# Editing an antibody Fv against molybdopterin synthase

Target, the catalytic subunit of a bacterial molybdopterin synthase: MKVTADPVPYFAQLVKTAIDISEHTAWLASPDCGAVLVFCGNVRQSNRDRIVTRIDYQAYESMALSQLTAVVQSLVTEGATRALAVHRLGMLEVGETSVLLGISLPHRKDGFQLLERGMEQIKKLVPIWKHEHYRDGNPAWVEGS

Starting Fv: VH: QVQLQESGPGLVAPSQSLSITCTVSGFSLTRSKVNWVRQPPGKGLEWLGMINSGGGTEYNSALKSRLSISKDNSKSQVFLKMNSLHTDDTARYYCARTSPFGMDYWGQGTTLTVSS VL: DIVLTQSPASLSASVGETVTITCRASGNVGGNLAWYQQKQGKSPQLLVYSASRLADGVPSRFSGSGSGTQYSLKINSLQPEDFGSYYCQHKYDPPHTFGGGTKLEIK

Co-folded model of the target and the binder:
């Protein structure tokens, strides 16, 4: 007798390639969901009054993945139909997406607050650091994503 | 239903170029990645490269100088081009859709034989 | 490039046995490891993604585990239809290489 597993309604990933936002929004969508909400964290040119040229994101990979997974699992427990989080590691140029957090829900009700809380949890709990490179001056390590 | 089908020339002489077309249906190339993988006779799988929803590409580093992947979203086609063929390029060539879960749908593959 | 080393390269087992195939990565792959099954004359099929999650329709006798550089695929209570080749693949730092494969033969 074959037994098949049910699909898990959440996932997290660490990637070394560009985050494919269209692919992920397609996964979040379902016939039962009228709302898809995503947050894209992008590398900005300006940070702490310096001009950033690129950022090297590093992580304790197994712990970071575990914590990202816990965050998206909690979003499903709290009402999302599906949830995902993807963080890119390695060297990113200005304008590139470093983190994608997404949820889908039947209706948009409190989805915005849920997404905001998810992103705050990622920033607080997930051990990812960034090594900012500036147009002028030496690189610096900064906590967080 | 999701389907991918490869079509290519079958037999090609050494030093010539290969062009294989992957025709897809049941999903949009603007929302999914496609990977190319080959398998020489009796041997394992070799990743060749991928093209993402936005058209960005990544390639096998050993083959990068000879490979090009492109697509036409409106025709639902992905193209693999390989220059300067060797007999070692003889293999079955697959295209596969990638979801966040991995390569979840594969074509049947098309065989390329490189022989004089 | 991250190299994936599978072991064993081949193995024979009887129906009902439990087998384990390993995949060692030359660098951390961040849990971005998949397993594929390829039956003779067929295209590969996704079995496991994200190291430990079963793809849709895959029997629960399959399980994946591991983190960092060490990963395993376990098949409990081997069935005749499990005969074939198994490949790991990482999808972390490009190129997204495959392991060398493990050929599973039924005694």
């Amino acid at each position: 007798m074959k037994v098949t597993a049910d699909p898990v309604p959440y996932f997290a990933q660490l990637v070394k390639t560009a985050i494919d936002i269209s692919e992920h929004t397609a996964w979040l969508a379902s016939p039962d969901c009228g709302a898809v909400l995503v947050f894209c964290g992008n590398v900005r040119q300006s940070n702490r009054d310096r001009i950033v040229t690129r950022i090297d994101y590093q992580a304790y990979e197994s712990m970071a993945l575990s914590q990202l997974t816990a965050v998206v699992q909690s979003l499903v427990t709290e009402g999302a139909t599906r949830a995902l989080a993807v963080h890119r590691l390695g060297m990113l140029e200005v304008g590139e997406t470093s983190v994608l957090l997404g949820i889908s829900l039947p209706h948009r009700k409190d989805g915005f607050q849920l997404l905001e809380r998810g992103m705050e949890q990622i920033k607080k709990l997930v051990p990812i650091w960034k090594h900012e490179h500036y147009r002028d001056g030496n690189p610096a390590w900064v906590e967080g994503s | 239903q999701v389907q991918l089908q490869e079509s290519g020339p079958g037999l090609v002489a050494p030093s010539q170029s290969l062009s294989i077309t992957c025709t897809v249906s049941g999903f949009s190339l603007t929302r999914s990645k496609v990977n190319w993988v080959r398998q020489p006779p009796g041997k394992g799988l070799e990743w060749l490269g991928m093209i993402n929803s936005g058209g960005g590409t990544e390639y096998n580093s050993a083959l990068k100088s000879r490979l090009s992947i492109s697509k036409d979203n409106s025709k639902s086609q992905v193209f693999l081009k390989m220059n300067s063929l060797h007999t070692d390029d003889t293999a079955r060539y697959y295209c596969a859709r990638t979801s966040p879960f991995g390569m979840d749908y594969w074509g049947q593959g098309t065989t390329l034989t490189v022989s004089s | 490039d991250i190299v994936l080393t599978q072991s064993p390269a081949s193995l024979s087992a009887s129906v009902g046995e439990t087998v384990t195939i390993t995949c060692r990565a030359s660098g951390n792959v961040g849990g971005n490891l998949a397993w594929y099954q390829q039956k003779q004359g067929k295209s590969p099929q996704l079995l496991v993604y994200s190291a430990s999650r079963l793809a849709d329709g895959v029997p629960s006798r399959f399980s994946g585990s591991g983190s960092g550089t060490q990963y395993s695929l376990k098949i409990n209570s081997l069935q005749p239809e499990d005969f074939g080749s198994y490949y790991c693949q990482h999808k972390y730092d490009p190129p997204h290489t495959f392991g060398g494969g493990t050929k599973l033969e039924i005694k």

The site ran from the target's N-terminal residues through a strand (Tyr10–Val15) and a loop (Lys16–Asp20) into a helix (Ser22–Trp27), with Glu61 alongside. H: and L: mark heavy- and light-chain residues, numbered sequentially along each chain; unprefixed residues are the target's.

All structures and binding effects here were computed, not measured. Each candidate was compared with the reference, the best design up to that point.

## Candidate 1

H:p.Phe101Leu changed a CDR-H3 residue resting against Phe11 and Trp27, and L:p.His96Leu one that grazed Thr17. With both edits, the binder likely ranked above the starting design, and it became the reference.

H:Leu101 kept only Phe11, and L:Leu96 had no stable contact. L:Tyr92 gained a backbone hydrogen bond with Lys16, while L:Asp93 lost its salt bridge there. These contacts did not clearly explain the gain.

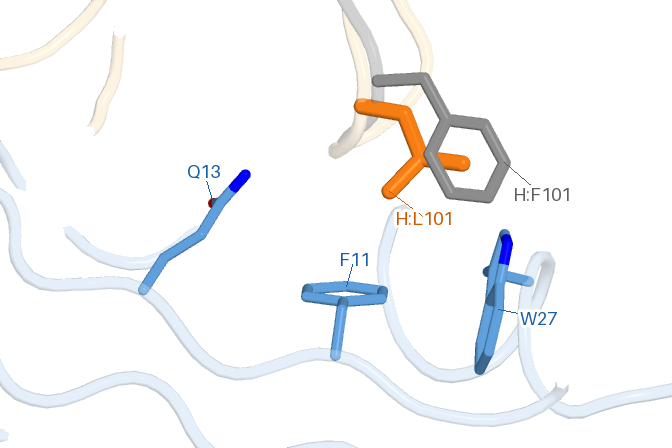
H:p.Phe101Leu beside Phe11, Gln13 and Trp27, with the old side chain gray, the new one orange and the target blue. Here and below, any dashes link polar atoms that lie close in one sampled model; the text goes by what most predictions agree on, which may be fewer bonds.

## Candidate 2

H:p.Ser53Ala removed a CDR-H2 hydroxyl from a residue hydrogen-bonded to Asp20. L:p.Lys91Tyr altered a faint contact with Gln13 and Val15. This variant was predicted to bind far less tightly than the reference.

No reliable pose emerged. Alanine cannot donate a side-chain hydrogen bond, a plausible cause, though the bulky tyrosine could also have mattered.

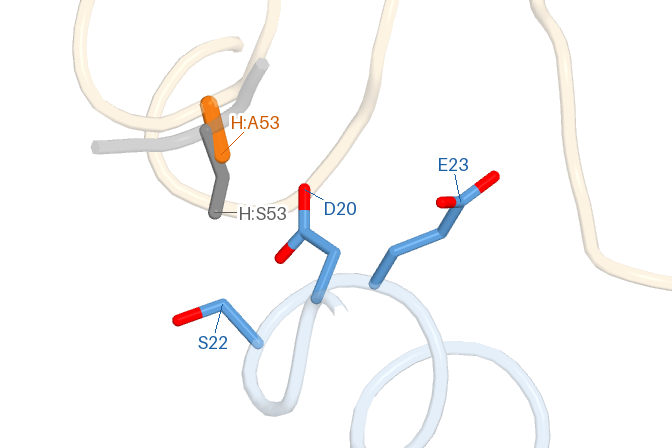
H:p.Ser53Ala near Asp20, Ser22 and Glu23.

## Candidate 3

H:p.Leu101Tyr enlarged the residue against Phe11, and L:p.Tyr49Arg charged a framework position that brushed Val8. Per the model, the pair probably lowered affinity sharply.

The complex could not be placed confidently. Both edits put more polar groups beside hydrophobic residues, where burying them might be costly.

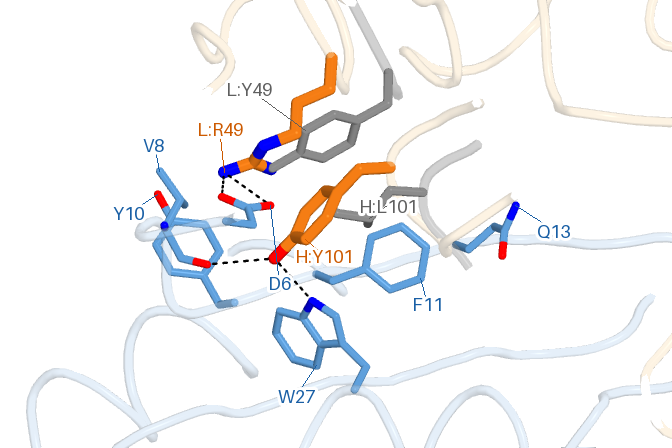
H:p.Leu101Tyr and L:p.Tyr49Arg with Val8, Tyr10, Phe11 and Trp27.

## Candidate 4

L:p.Asp56Tyr changed a contact with Pro7. L:p.Tyr92Trp replaced a CDR-L3 tyrosine that lay along Leu14, Val15 and Lys16 and hydrogen-bonded to Glu61 and the Lys16 backbone. Adding these edits was predicted to make binding much weaker.

Both new rings kept the packing, but L:Trp92 made neither hydrogen bond. Aromatic bulk without the hydroxyl was apparently not enough.

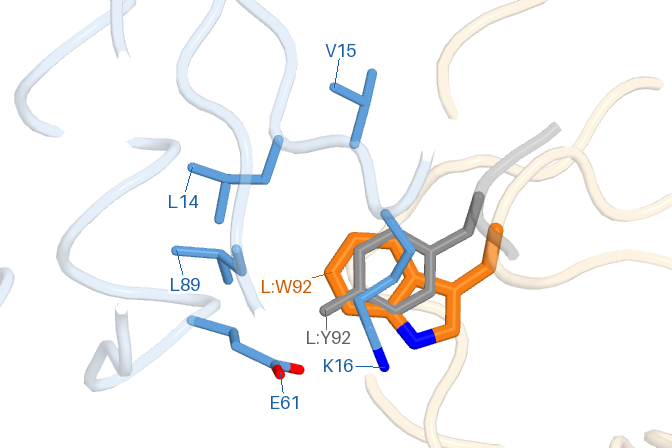
L:p.Tyr92Trp among Leu14, Val15, Lys16 and Glu61.

## Candidate 5

H:p.Ser53Ile revisited the Asp20 partner. H:p.Pro100Met replaced a CDR-H3 proline nestled among Phe11, Glu23, His24 and Trp27, its backbone bonded to Gln13. With these edits, the binder likely ranked far below the reference.

The model found no convincing arrangement. Losing either the hydroxyl or proline's compact, loop-stiffening ring could have been responsible.

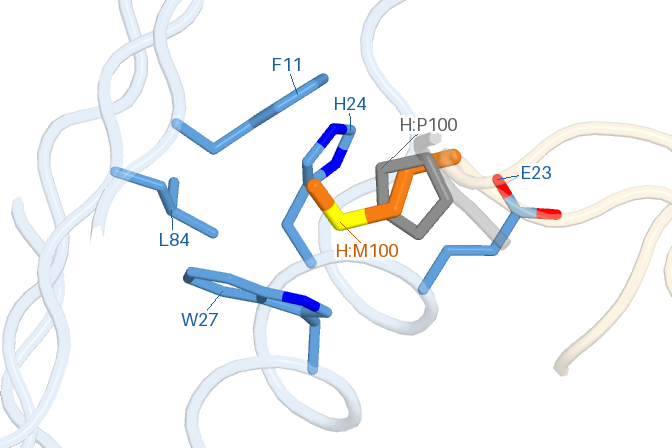
H:p.Pro100Met surrounded by Phe11, Glu23, His24 and Trp27.

## Candidate 6

H:p.Ser53Thr added a methyl group beside Asp20. L:p.Arg53Tyr replaced a CDR-L2 arginine that touched Val8 and Tyr10 and bonded to the latter's backbone. This variant was predicted to bind more tightly than the reference, and both edits were carried forward.

H:Thr53 retained both Asp20 hydrogen bonds and added packing on Asp20, Ser22 and Glu23, while the H:Thr30 backbone bonded to Ser22. L:Tyr53 kept only Val8. Threonine plausibly filled space while preserving the hydroxyl, though its contribution was not isolated.

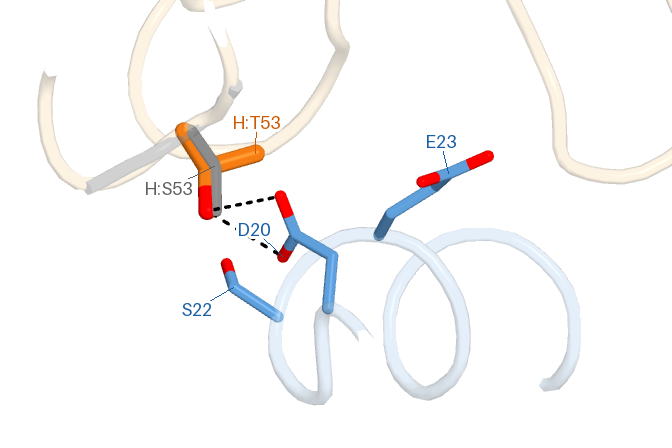
H:p.Ser53Thr against Asp20, Ser22 and Glu23.

## Candidate 7

L:p.Tyr49Gln changed the marginal Val8 contact, and L:p.Asp93Ile a CDR-L3 residue leaning on Lys16. Per the model, these edits probably cut affinity severely.

The contacts stayed the same and offered no explanation. Removing a negative charge beside lysine, or a framework ring that might support the loops, could have contributed.

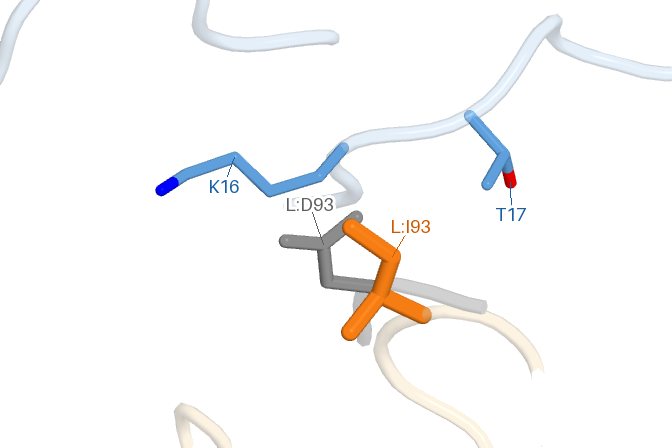
L:p.Asp93Ile next to Lys16 and Thr17.

## Candidate 8

L:p.Leu54Val shortened the side chain on Ala5, and L:p.Tyr92Arg replaced the tyrosine spanning Leu14–Lys16 and Glu61. Adding the pair was expected to weaken binding greatly.

L:Val54 still reached Ala5. L:Arg92 formed a salt bridge with Glu61, but lost Leu14 and Val15 and sat near positively charged Lys16. L:Asp93 and L:Pro94 also lost their contacts. The salt bridge apparently could not offset repulsion and lost packing.

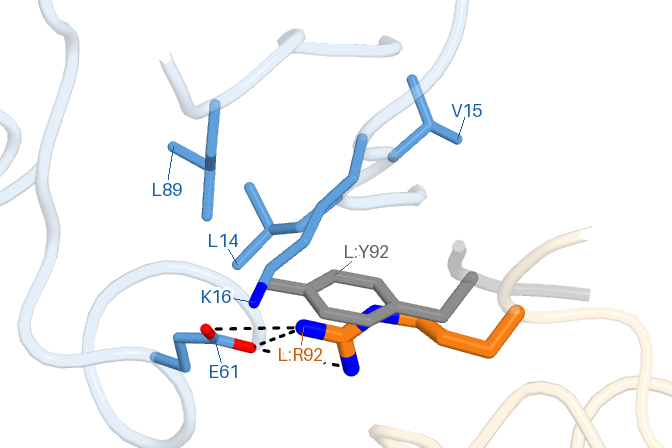
L:p.Tyr92Arg with Leu14, Val15, Lys16 and Glu61.

## Candidate 9

H:p.Thr53Leu replaced the threonine bonded to Asp20, and L:p.Ser50Gly trimmed a serine skimming Ala12 and Gln13. With both, the binder likely ranked far beneath the reference.

No dependable pose was obtained. As with alanine and isoleucine, a side chain without a hydroxyl at H:53 accompanied the loss, although glycine might also have loosened CDR-L2.

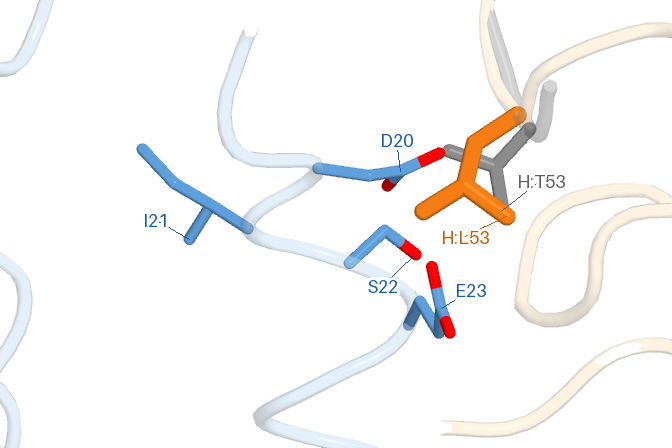
H:p.Thr53Leu laid onto the reference pose, near Asp20, Ser22 and Glu23.

## Candidate 10

H:p.Ser99Met lengthened a residue just reaching Glu23. L:p.Asn32Leu replaced a CDR-L1 asparagine bonded to the Leu14 backbone. This variant was expected to bind much less tightly than the reference.

H:Met99 packed against Ala26 and Trp27, and L:Leu32 against Gln13. However, the bond to Leu14 vanished, as did the H:Thr53 backbone bond to Asp20. The new hydrophobic contacts seemingly did not repay those losses.

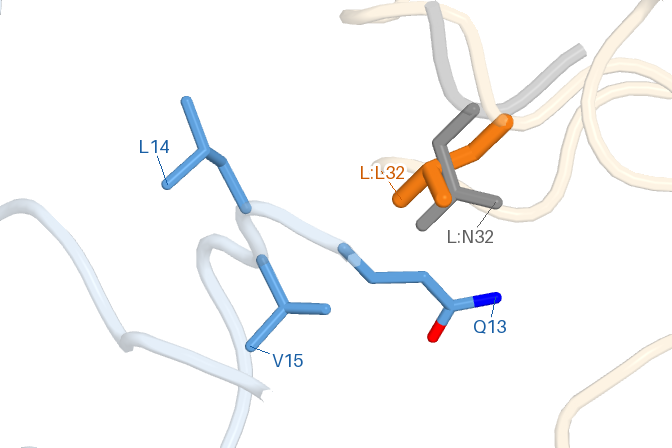
L:p.Asn32Leu alongside Gln13, Leu14 and Val15.

## Candidate 11

L:p.Gly30Ser added a side chain in CDR-L1, where glycine had hardly reached Leu14, Glu61 and Leu65. L:p.Pro94Val changed a contact with Thr17. Per the model, the pair probably boosted affinity, and this became the reference.

L:Ser30 packed on Leu14 and Glu61 and hydrogen-bonded to the latter, while L:Val94 kept Thr17. A second hydroxyl for Glu61 was a plausible benefit, though valine may have helped too.

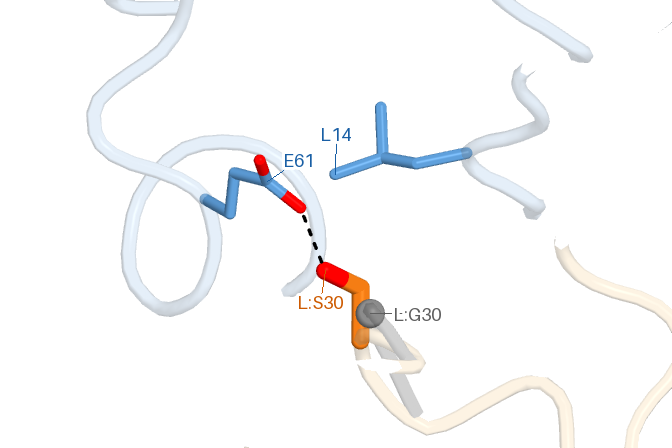
L:p.Gly30Ser beside Leu14 and Glu61.

## Candidate 12

L:p.Tyr49Asn and L:p.Tyr92Ala removed two rings, one barely at Val8 and one bridging Leu14–Lys16 and Glu61. Adding them was predicted to make binding far weaker.

L:Asn49 had no lasting contact, L:Ala92 only grazed Lys16, and L:Ser30 lost its packing. The ring at L:92 may therefore have supported its neighbor too.

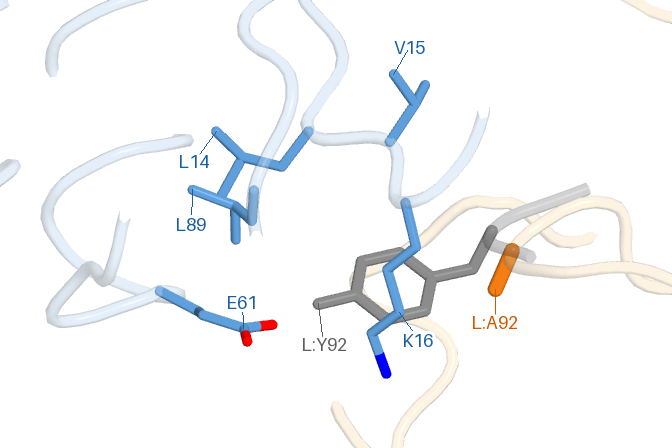
L:p.Tyr92Ala facing Leu14, Val15, Lys16 and Glu61.

## Candidate 13

H:p.Pro100Asn replaced the proline between Phe11 and the helix, and L:p.Tyr92Pro the tyrosine bonded to Lys16 and Glu61. With these edits, the binder likely ranked far below the reference.

H:Asn100 kept the packing but traded the Gln13 bond for bonds to Glu23 and His24. L:Pro92, lacking both hydroxyl and backbone NH, touched only Gln13 and Val15. H:Thr53 lost both Asp20 bonds. New polar contacts apparently could not replace the original ones.

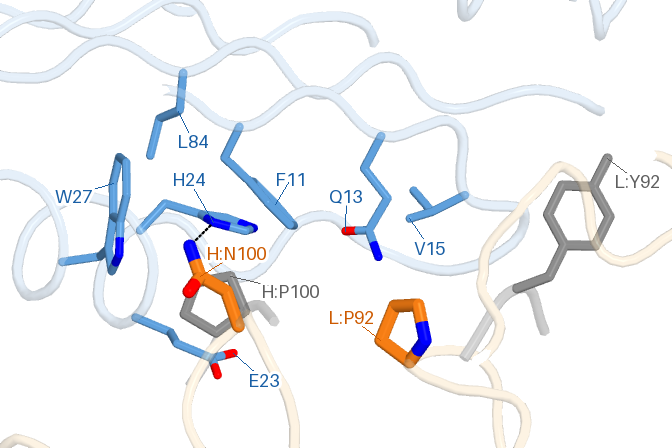
H:p.Pro100Asn and L:p.Tyr92Pro with Phe11, Gln13, Val15, Glu23 and His24.

## Candidate 14

L:p.Ser30Arg replaced the serine touching Leu14 and Glu61, and L:p.Leu54Thr the leucine on Ala5. This variant was predicted to bind about as tightly as the reference, which stayed in place.

L:Arg30 packed on Leu14 and Leu89 and bonded to the Ala59 backbone, while L:Thr54 scarcely met Ala5. Both hydrogen bonds to Glu61 disappeared, but L:Tyr92 gained a backbone bond with Thr17 and L:Asp93 a salt bridge with Lys16. Gains and losses perhaps canceled.

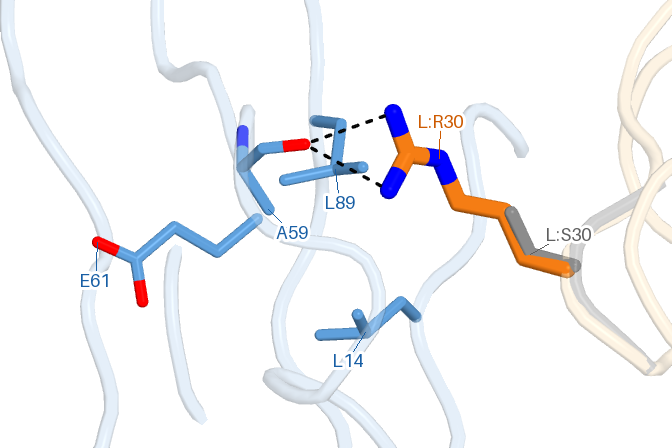
L:p.Ser30Arg near Leu14, Ala59, Glu61 and Leu89.

## The best design and what the target wanted

Candidate 11 was the best overall, predicted to bind far better than the start. It carried H:p.Ser53Thr, H:p.Phe101Leu, L:p.Gly30Ser, L:p.Arg53Tyr, L:p.Pro94Val and L:p.His96Leu.

Final Fv: VH: QVQLQESGPGLVAPSQSLSITCTVSGFSLTRSKVNWVRQPPGKGLEWLGMINTGGGTEYNSALKSRLSISKDNSKSQVFLKMNSLHTDDTARYYCARTSPLGMDYWGQGTTLTVSS VL: DIVLTQSPASLSASVGETVTITCRASGNVSGNLAWYQQKQGKSPQLLVYSASYLADGVPSRFSGSGSGTQYSLKINSLQPEDFGSYYCQHKYDVPLTFGGGTKLEIK

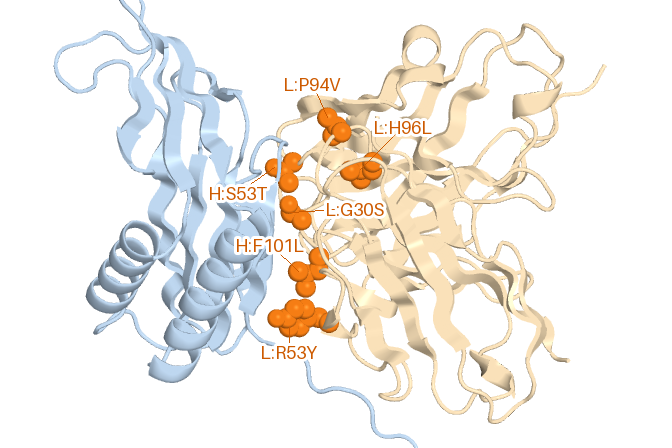
The final complex, with the target pale blue, the binder pale orange and the changed side chains as orange spheres.

Because edits came in pairs, single-position preferences remained inferences. The predictions favored a small hydroxyl residue at H:53 for Asp20, proline at H:100 between Phe11 and the helix, and leucine at H:101 against Phe11. On the light chain, they favored tyrosine at L:92 along Leu14–Lys16, asparagine at L:32 for the Leu14 backbone, and aspartate at L:93 beside Lys16. L:30 accommodated serine or arginine.

The predictions argued against nonpolar side chains at H:53, replacing L:Tyr92 or H:Pro100, and trading backbone hydrogen bonds for hydrophobic bulk. Every candidate lacking L:Tyr49 also fell far behind, so keeping it looked safer despite its slight contact.